Interviewer: What chemical problem does this site pose?

Designer: The target is the cellulose biosynthesis protein BcsD from Morganellaceae. The site mixes hydrophobic side chains with polar loops, so a nanobody has to cover the greasy parts while replacing the hydrogen bonds that buried polar groups would otherwise make with water.

Interviewer: The target sequence is: MTQAENKLRDIGKDIAQRYPLPDSENIQSLESHINQVLTLFKWGFVTISPAMSELLLVHCAWPHFSANEEEANWRAASASVLEGLYEGWLTHQGGNDKMHVHRQATDAKDAFIFRYANSSSDK

The starting nanobody, numbered sequentially along its chain, is: EVQLVESGGGLVQAGESLRLSCAASGSISSINIVGWYRQPPGKQREGVAAIWRGGLTIYAESVKGRFAISKANAKNTVYLQMNSLRPEDTAVYYCKVDLGSDDYWGQGTQVTVSS

The two are predicted to dock like this:
Amino acid sequence: MTQAENKLRDIGKDIAQRYPLPDSENIQSLESHINQVLTLFKWGFVTISPAMSELLLVHCAWPHFSANEEEANWRAASASVLEGLYEGWLTHQGGNDKMHVHRQATDAKDAFIFRYANSSSDK
Amino acid sequence: EVQLVESGGGLVQAGESLRLSCAASGSISSINIVGWYRQPPGKQREGVAAIWRGGLTIYAESVKGRFAISKANAKNTVYLQMNSLRPEDTAVYYCKVDLGSDDYWGQGTQVTVSS
């Protein structure tokens, strides 16, 4: 990761600390709490697909601010902020310091896909 | 090293209940995620329920409303309360514990539900 990406992840984590989520009993409540904050910021919405030891997060409708040439840079920066944001929130919900949020490649230009998991469980 | 011991399995009739226990031994200080998995006869192992350290619970659709996972932190023990059991719940049930760097599995306990 570049120094710029790490700084953007730290910004995301700072936002998560300023807007903490209540403890959630189930995925529906977790998704609802996250979407309340995202709606406040007009940052779109998330859908969470759970598994036993990981979560898949599909983030839709992130704001588009740039011309086509800068679009890839804006998307990469946005993904770094979102990685930090979700990691801060999910660690508070009971994850540990070995579970991380990582972006996944997707052809969808209007959505991000993230996976929250322990790195050894990527298989 | 952590050892996991499942208990509480057995033979029951459809509609009855069982409570499985998963006791962790060894040098553990915290449990991130504890899951119950099952392997029906002749099928792949599948997830049943999980509980995260903060209390978030996750259930397979086939067991929602019938099974409840819970945790006794003082005892390093996780429970699976299985109500309204059906013959299709027949399986070997395994406890899995995520302690960060490694996953640990129990030996399994047989649950058999007769009609």

How certain is what follows?

Designer: Every structure and outcome is a model's prediction, plausible but untested by experiment. Each trial is compared with the reference, meaning the best design so far.

Interviewer: What do G55P and L56A do together in CDR2?

Designer: Predicted binding is reduced. Binder L56 rests against target N26, I27 and L30, while G55 only grazes target S24 and E25. The variant has no reliable placement. Alanine may remove useful hydrophobic surface, or proline may strain the loop, but their effects cannot be separated.

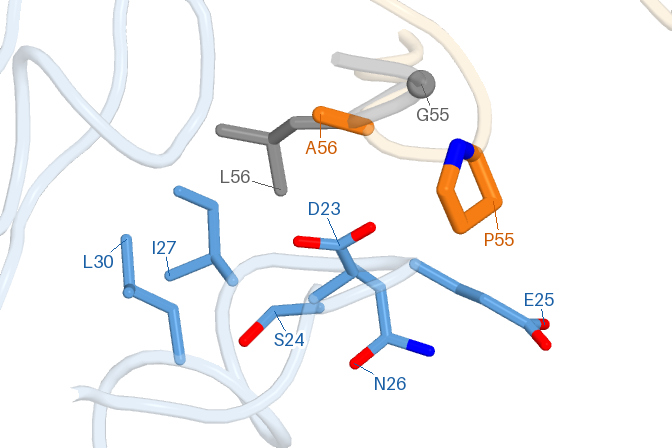
G55P and L56A laid onto the earlier pose near target S24, E25, N26, I27 and L30, with old side chains gray, new ones orange and target residues blue. Dashes in these pictures mark polar contacts in a single prediction; the text goes by what most predictions agree on, which may be fewer bonds.

Interviewer: And G100W, in CDR3?

Designer: That variant is less likely to bind, by the model. The glycine's backbone hydrogen-bonds to target N118, whereas with tryptophan the binding arrangement is uncertain. There may be too little room for an indole ring.

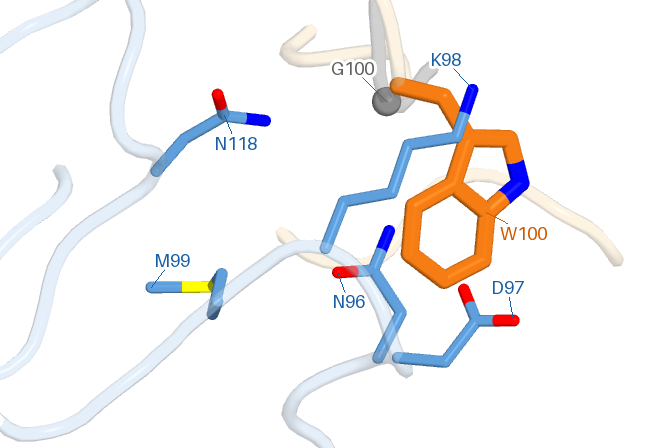
G100W laid onto the earlier pose, beside target N96 to M99 and N118.

Interviewer: What about D98E, in the same loop?

Designer: Predicted binding is improved, and this becomes the reference. The aspartate has no stable partner on the target, but glutamate hydrogen-bonds to target S53, presumably because its extra methylene supplies the reach. That apparently outweighs losing the contacts of binder I33 with target M99 and binder G100 with target N118.

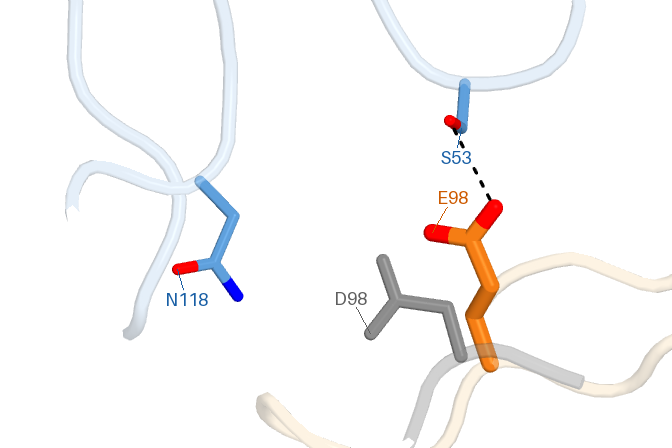
D98E with target S53 and N118.

Interviewer: How does I58W fare in CDR2?

Designer: It reduces predicted binding. Isoleucine lies against target I27, P50 and A51. Tryptophan trades I27 for target M52 and bonds to the P50 backbone. Despite some gains elsewhere, binder T57 loses its hydrogen bonds to target E25, and binder E98 lets go of target S53. The larger ring seems to shift the whole interface.

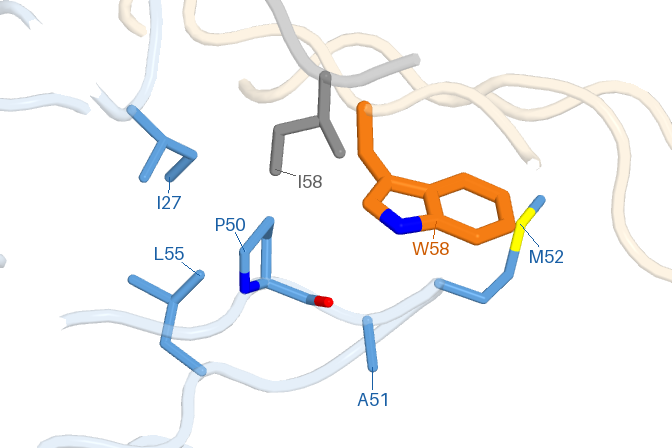
I58W with target I27, P50, A51 and M52.

Interviewer: What happens with E98N?

Designer: The model makes binding less likely. Glutamate reaches target S53, while the asparagine variant cannot be placed with confidence. A shorter, neutral side chain is probably a poor substitute for that carboxylate.

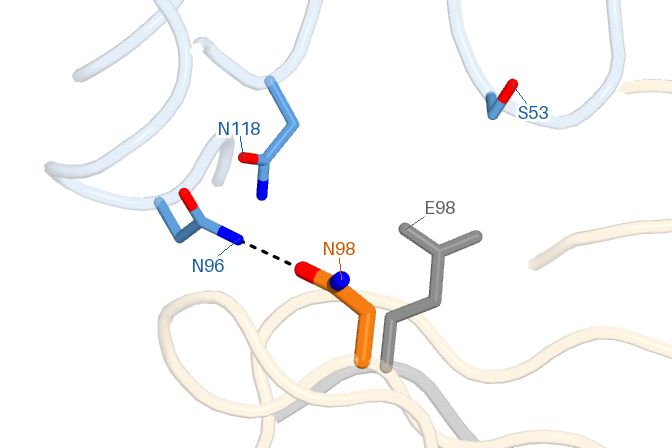
E98N with target S53, N96 and N118.

Interviewer: And L56W?

Designer: Predicted binding falls. Leucine fits against target N26, I27 and L30, and no dependable complex emerges with tryptophan. Both are hydrophobic, so I infer that size and shape matter here.

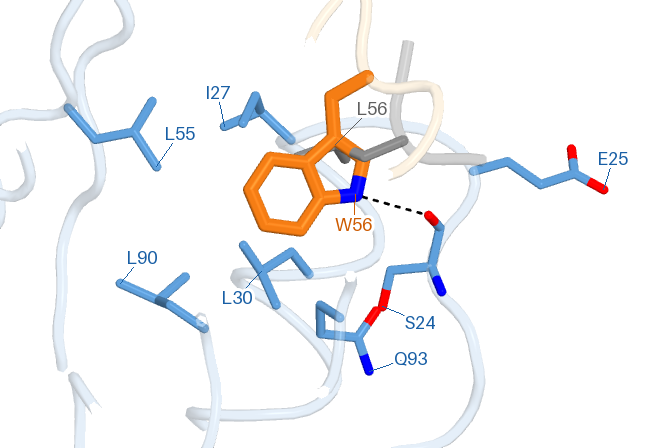
L56W with target I27, L30 and nearby residues.

Interviewer: What comes of pairing G54Q in CDR2 with E98T?

Designer: The pair lowers predicted binding. Glutamine keeps the glycine's backbone bond to target Q93 and adds packing against target D23 and Q93. Threonine, however, loses the bond to target S53 and merely brushes target N96. That loss is a plausible cause, though neither mutation is isolated.

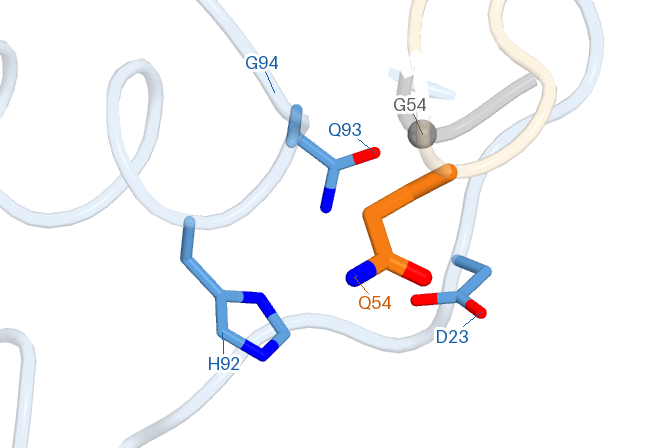
G54Q with target D23, H92, Q93 and G94.

Interviewer: And R53T with G55E, both in CDR2?

Designer: This design is far less likely to bind, by the model. In the reference, R53 lies on target G94 and G55 skims target S24 and E25. The variant's position is unresolved. Losing arginine's long side chain could hurt, as could bringing a negative charge near target E25.

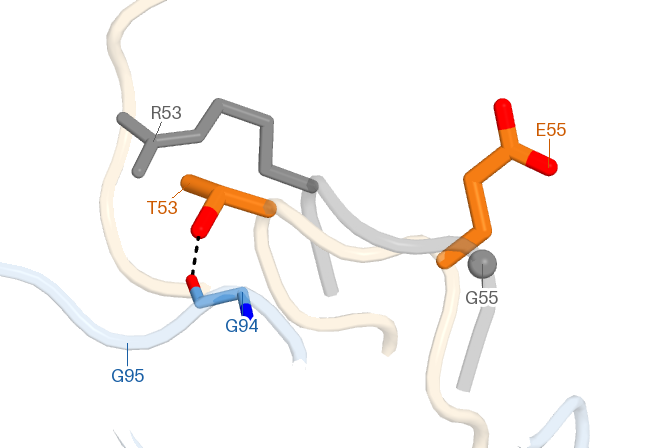
R53T and G55E with target G94 and G95.

Interviewer: What does N32G do in CDR1?

Designer: It improves predicted binding and is carried forward. Asparagine sits against target N96, whereas glycine has only a glancing contact with target G94. Next door, binder I33 regains its packing on target M99, so removing the side chain may let the loop settle better.

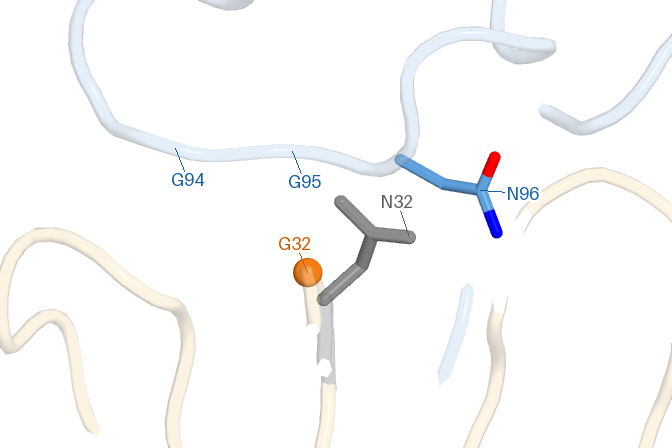
N32G with target G94, G95 and N96.

Interviewer: How about V34L in CDR1 together with G54A?

Designer: Predicted binding is improved, and both join the reference. Alanine preserves the backbone bond to target Q93 and now packs against that residue, while binder I58 picks up target M52. Neither valine nor leucine at binder position 34 touches the target steadily. The alanine methyl offers the visible explanation, but leucine could help from within the nanobody.

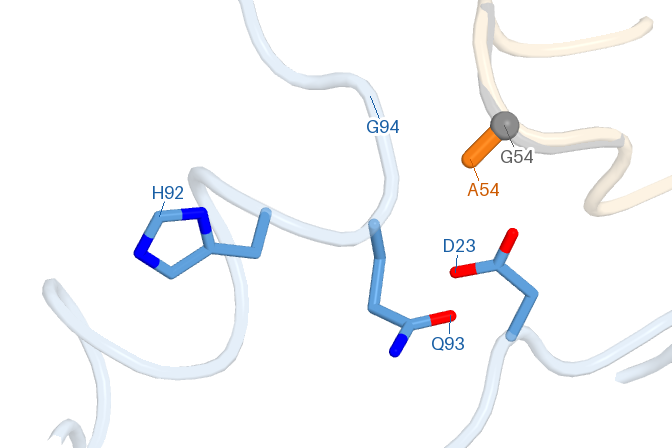
G54A with target D23, H92, Q93 and G94.

Interviewer: What is the effect of E98H?

Designer: Binding becomes less likely in the model. Histidine gives up target S53 to bond and pack with target N118, and binder I58 loses target A51 and M52. The new partner apparently does not make up for the old ones.

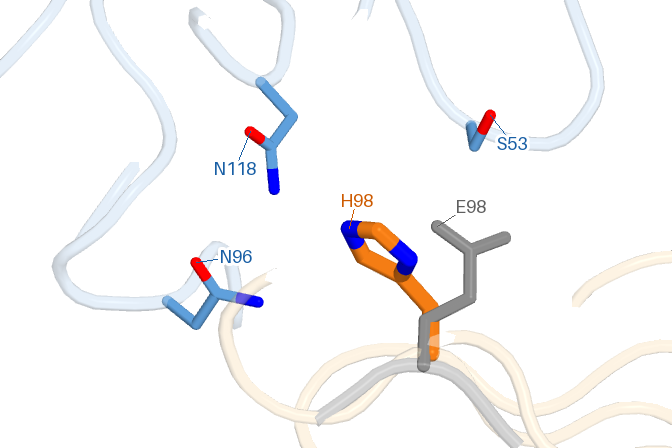
E98H with target S53, N96 and N118.

Interviewer: And S101E, in CDR3?

Designer: Predicted binding is essentially unchanged, so the reference keeps serine. Glutamate packs against target K98, which serine hardly reaches, but binder I58 loses target M52. These may cancel, and opposite charges often gain little from meeting where water can surround them.

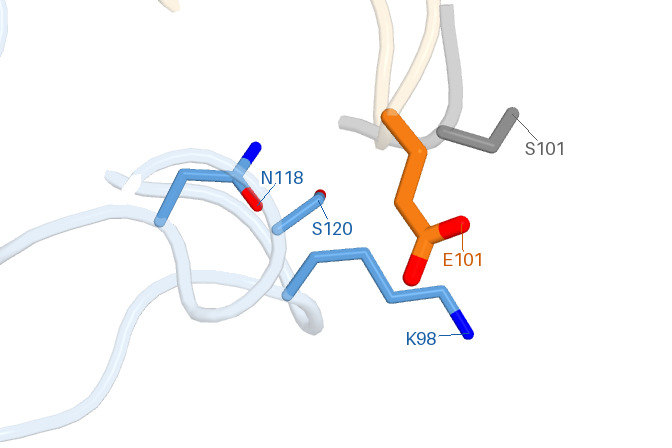
S101E with target K98, N118 and S120.

Interviewer: What about I31A, in CDR1?

Designer: The design is more likely to bind, by the model, and becomes the reference. Neither side chain has a lasting target contact, so the effect looks indirect. Binder G32 gains a backbone bond to target G95, and binder I33 packs on that same glycine. Binder R53 exchanges its bond to G95 for a backbone bond with target Q93, while binder I58 loses target M52. A smaller residue may let CDR1 sit closer.

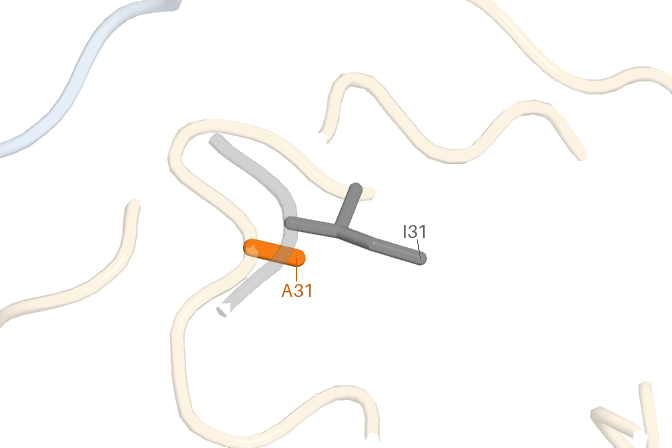
I31A, with no target residue close enough to be drawn.

Interviewer: How does R53H turn out?

Designer: Predicted binding is greatly reduced. The arginine bonds to the backbone of target T91 and Q93 and lies over target G94. Histidine only skirts target Q93 to G95, and binder G32 loses its bond to G95, among other rearrangements. A short ring probably cannot match arginine's reach and hydrogen-bond donors.

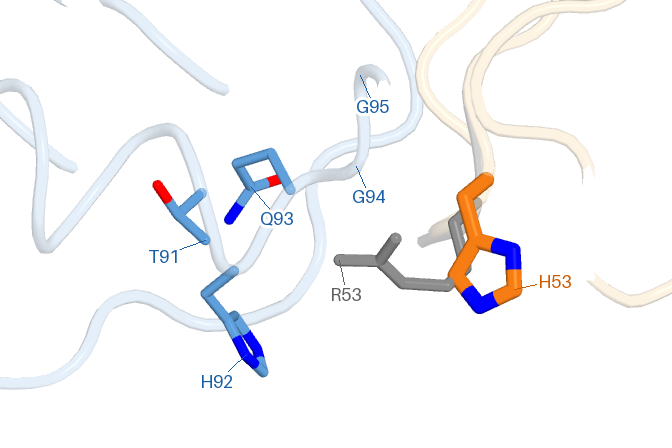
R53H with target T91 to G95.

Interviewer: And W52L, in CDR2?

Designer: By the model, binding is far less likely. Tryptophan bonds to the backbone of target M52 and nestles among target S53, L55, Q93, G94, M99 and Y116. The leucine variant finds no convincing placement, probably because it lacks both the broad aromatic face and the indole NH.

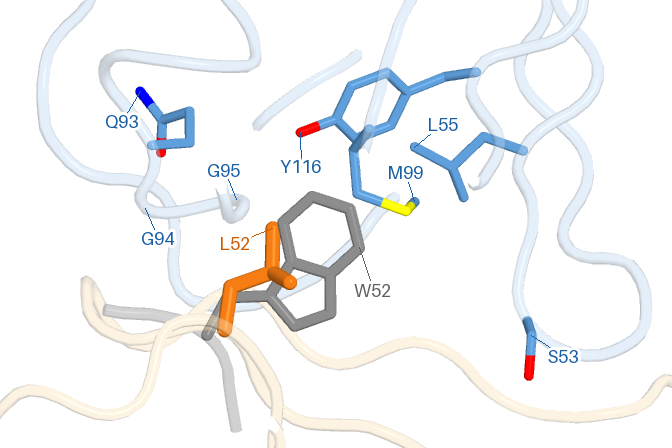
W52L with target S53, L55, Q93, G94, M99 and Y116.

Interviewer: What follows from A54R with I58F?

Designer: Predicted binding drops sharply. Arginine engages target H92 but loses alanine's packing on target D23 and its backbone bond to target Q93. Phenylalanine keeps target P50 and A51 and adds M52. Meanwhile, binder W52 and G32 lose their hydrogen bonds to the target. Added bulk may push the loops out of register, with either mutation or both responsible.

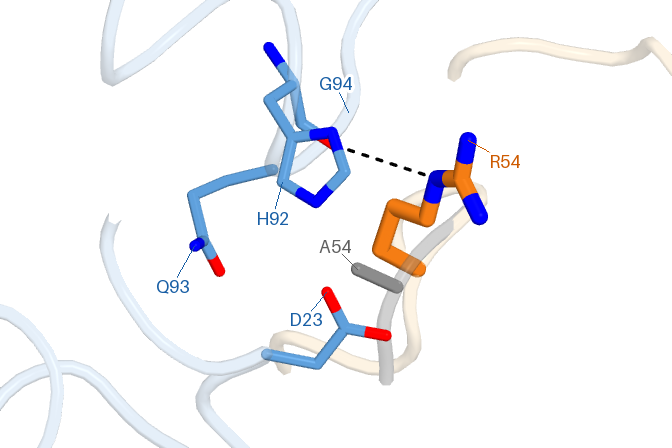
A54R with target D23, H92, Q93 and G94.

Interviewer: What does E98D do in this background?

Designer: It reduces predicted binding. Glutamate now bonds to target S53 and N96, while aspartate retains only N96. Binder W52 also loses its hold on target M52 and S53, and binder I33 leaves target G95. The charge is the same, which points to length.

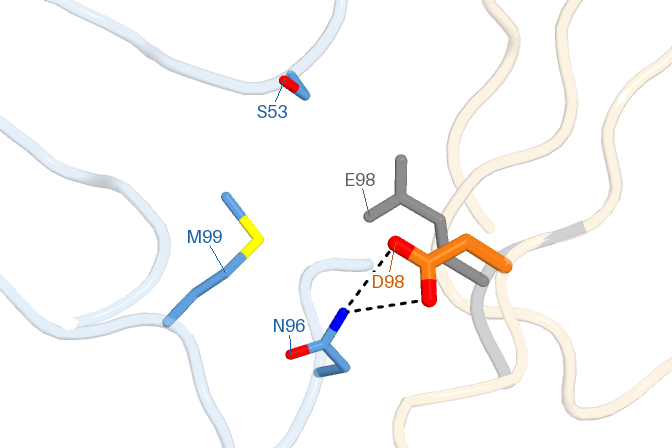
E98D with target S53, N96 and M99.

Interviewer: And A54P?

Designer: Predicted binding is much reduced. Alanine packs against target D23 and Q93 and shares a backbone bond with Q93, while the proline variant has no trustworthy pose. Proline lacks a backbone NH and restricts the loop's shape, either of which could break that pairing.

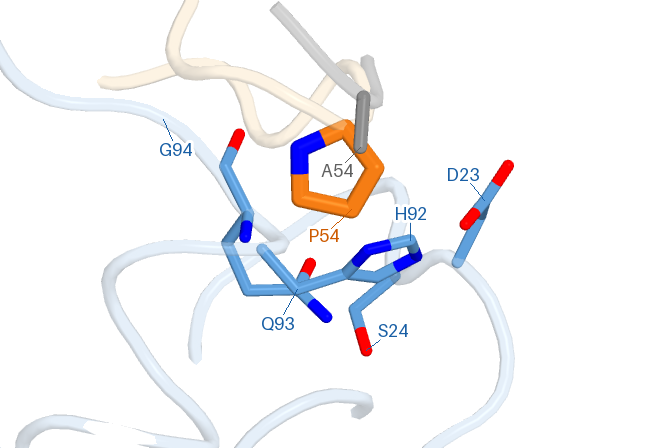
A54P laid onto the earlier pose, near target D23, H92 and Q93.

Interviewer: Which design comes out best overall?

Designer: The one carrying I31A, N32G, V34L, G54A and D98E. Its predicted binding is greatly improved over the start, and its interface is modelled with confidence.

Its sequence is: EVQLVESGGGLVQAGESLRLSCAASGSISSAGILGWYRQPPGKQREGVAAIWRAGLTIYAESVKGRFAISKANAKNTVYLQMNSLRPEDTAVYYCKVELGSDDYWGQGTQVTVSS

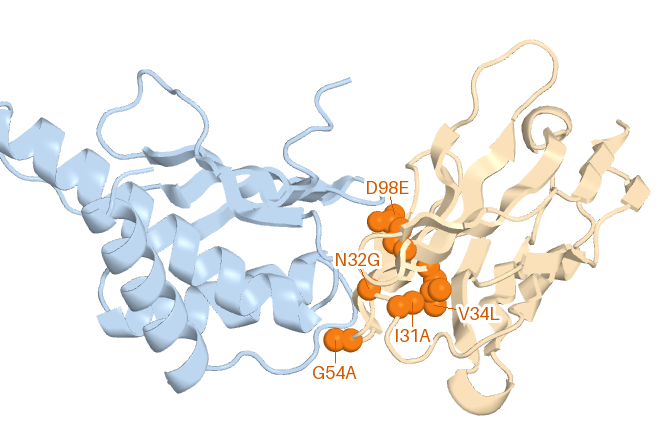
The whole final complex, with the target pale blue, the binder pale orange and side chains that differ from the start as orange spheres.

Interviewer: So what does this target want from a binder?

Designer: The predictions favor an interface centred on CDR2. Binder W52 supplies a broad aromatic anchor, R53 a long hydrogen-bond donor, and A54 a small side chain with its backbone free to pair with target Q93. Medium aliphatic residues suit binder positions 56 and 58, flanking the bonds from T57 to target E25. Binder Y37 and A50 cover target M52, though no trial varies them.

In CDR3, the model prefers glutamate at 98, long enough to reach target S53 as well as N96, and keeps G100, whose backbone pairs with target D97. In CDR1, it favors small residues at 31 and 32, which seem to help I33 pack and the backbone meet target G95.

The predictions argue against shrinking binder W52 or R53, replacing E98, putting proline at 54, or placing tryptophan at 56, 58 or 100. Extra contacts from a bigger side chain appear to be a poor trade when they displace existing hydrogen bonds.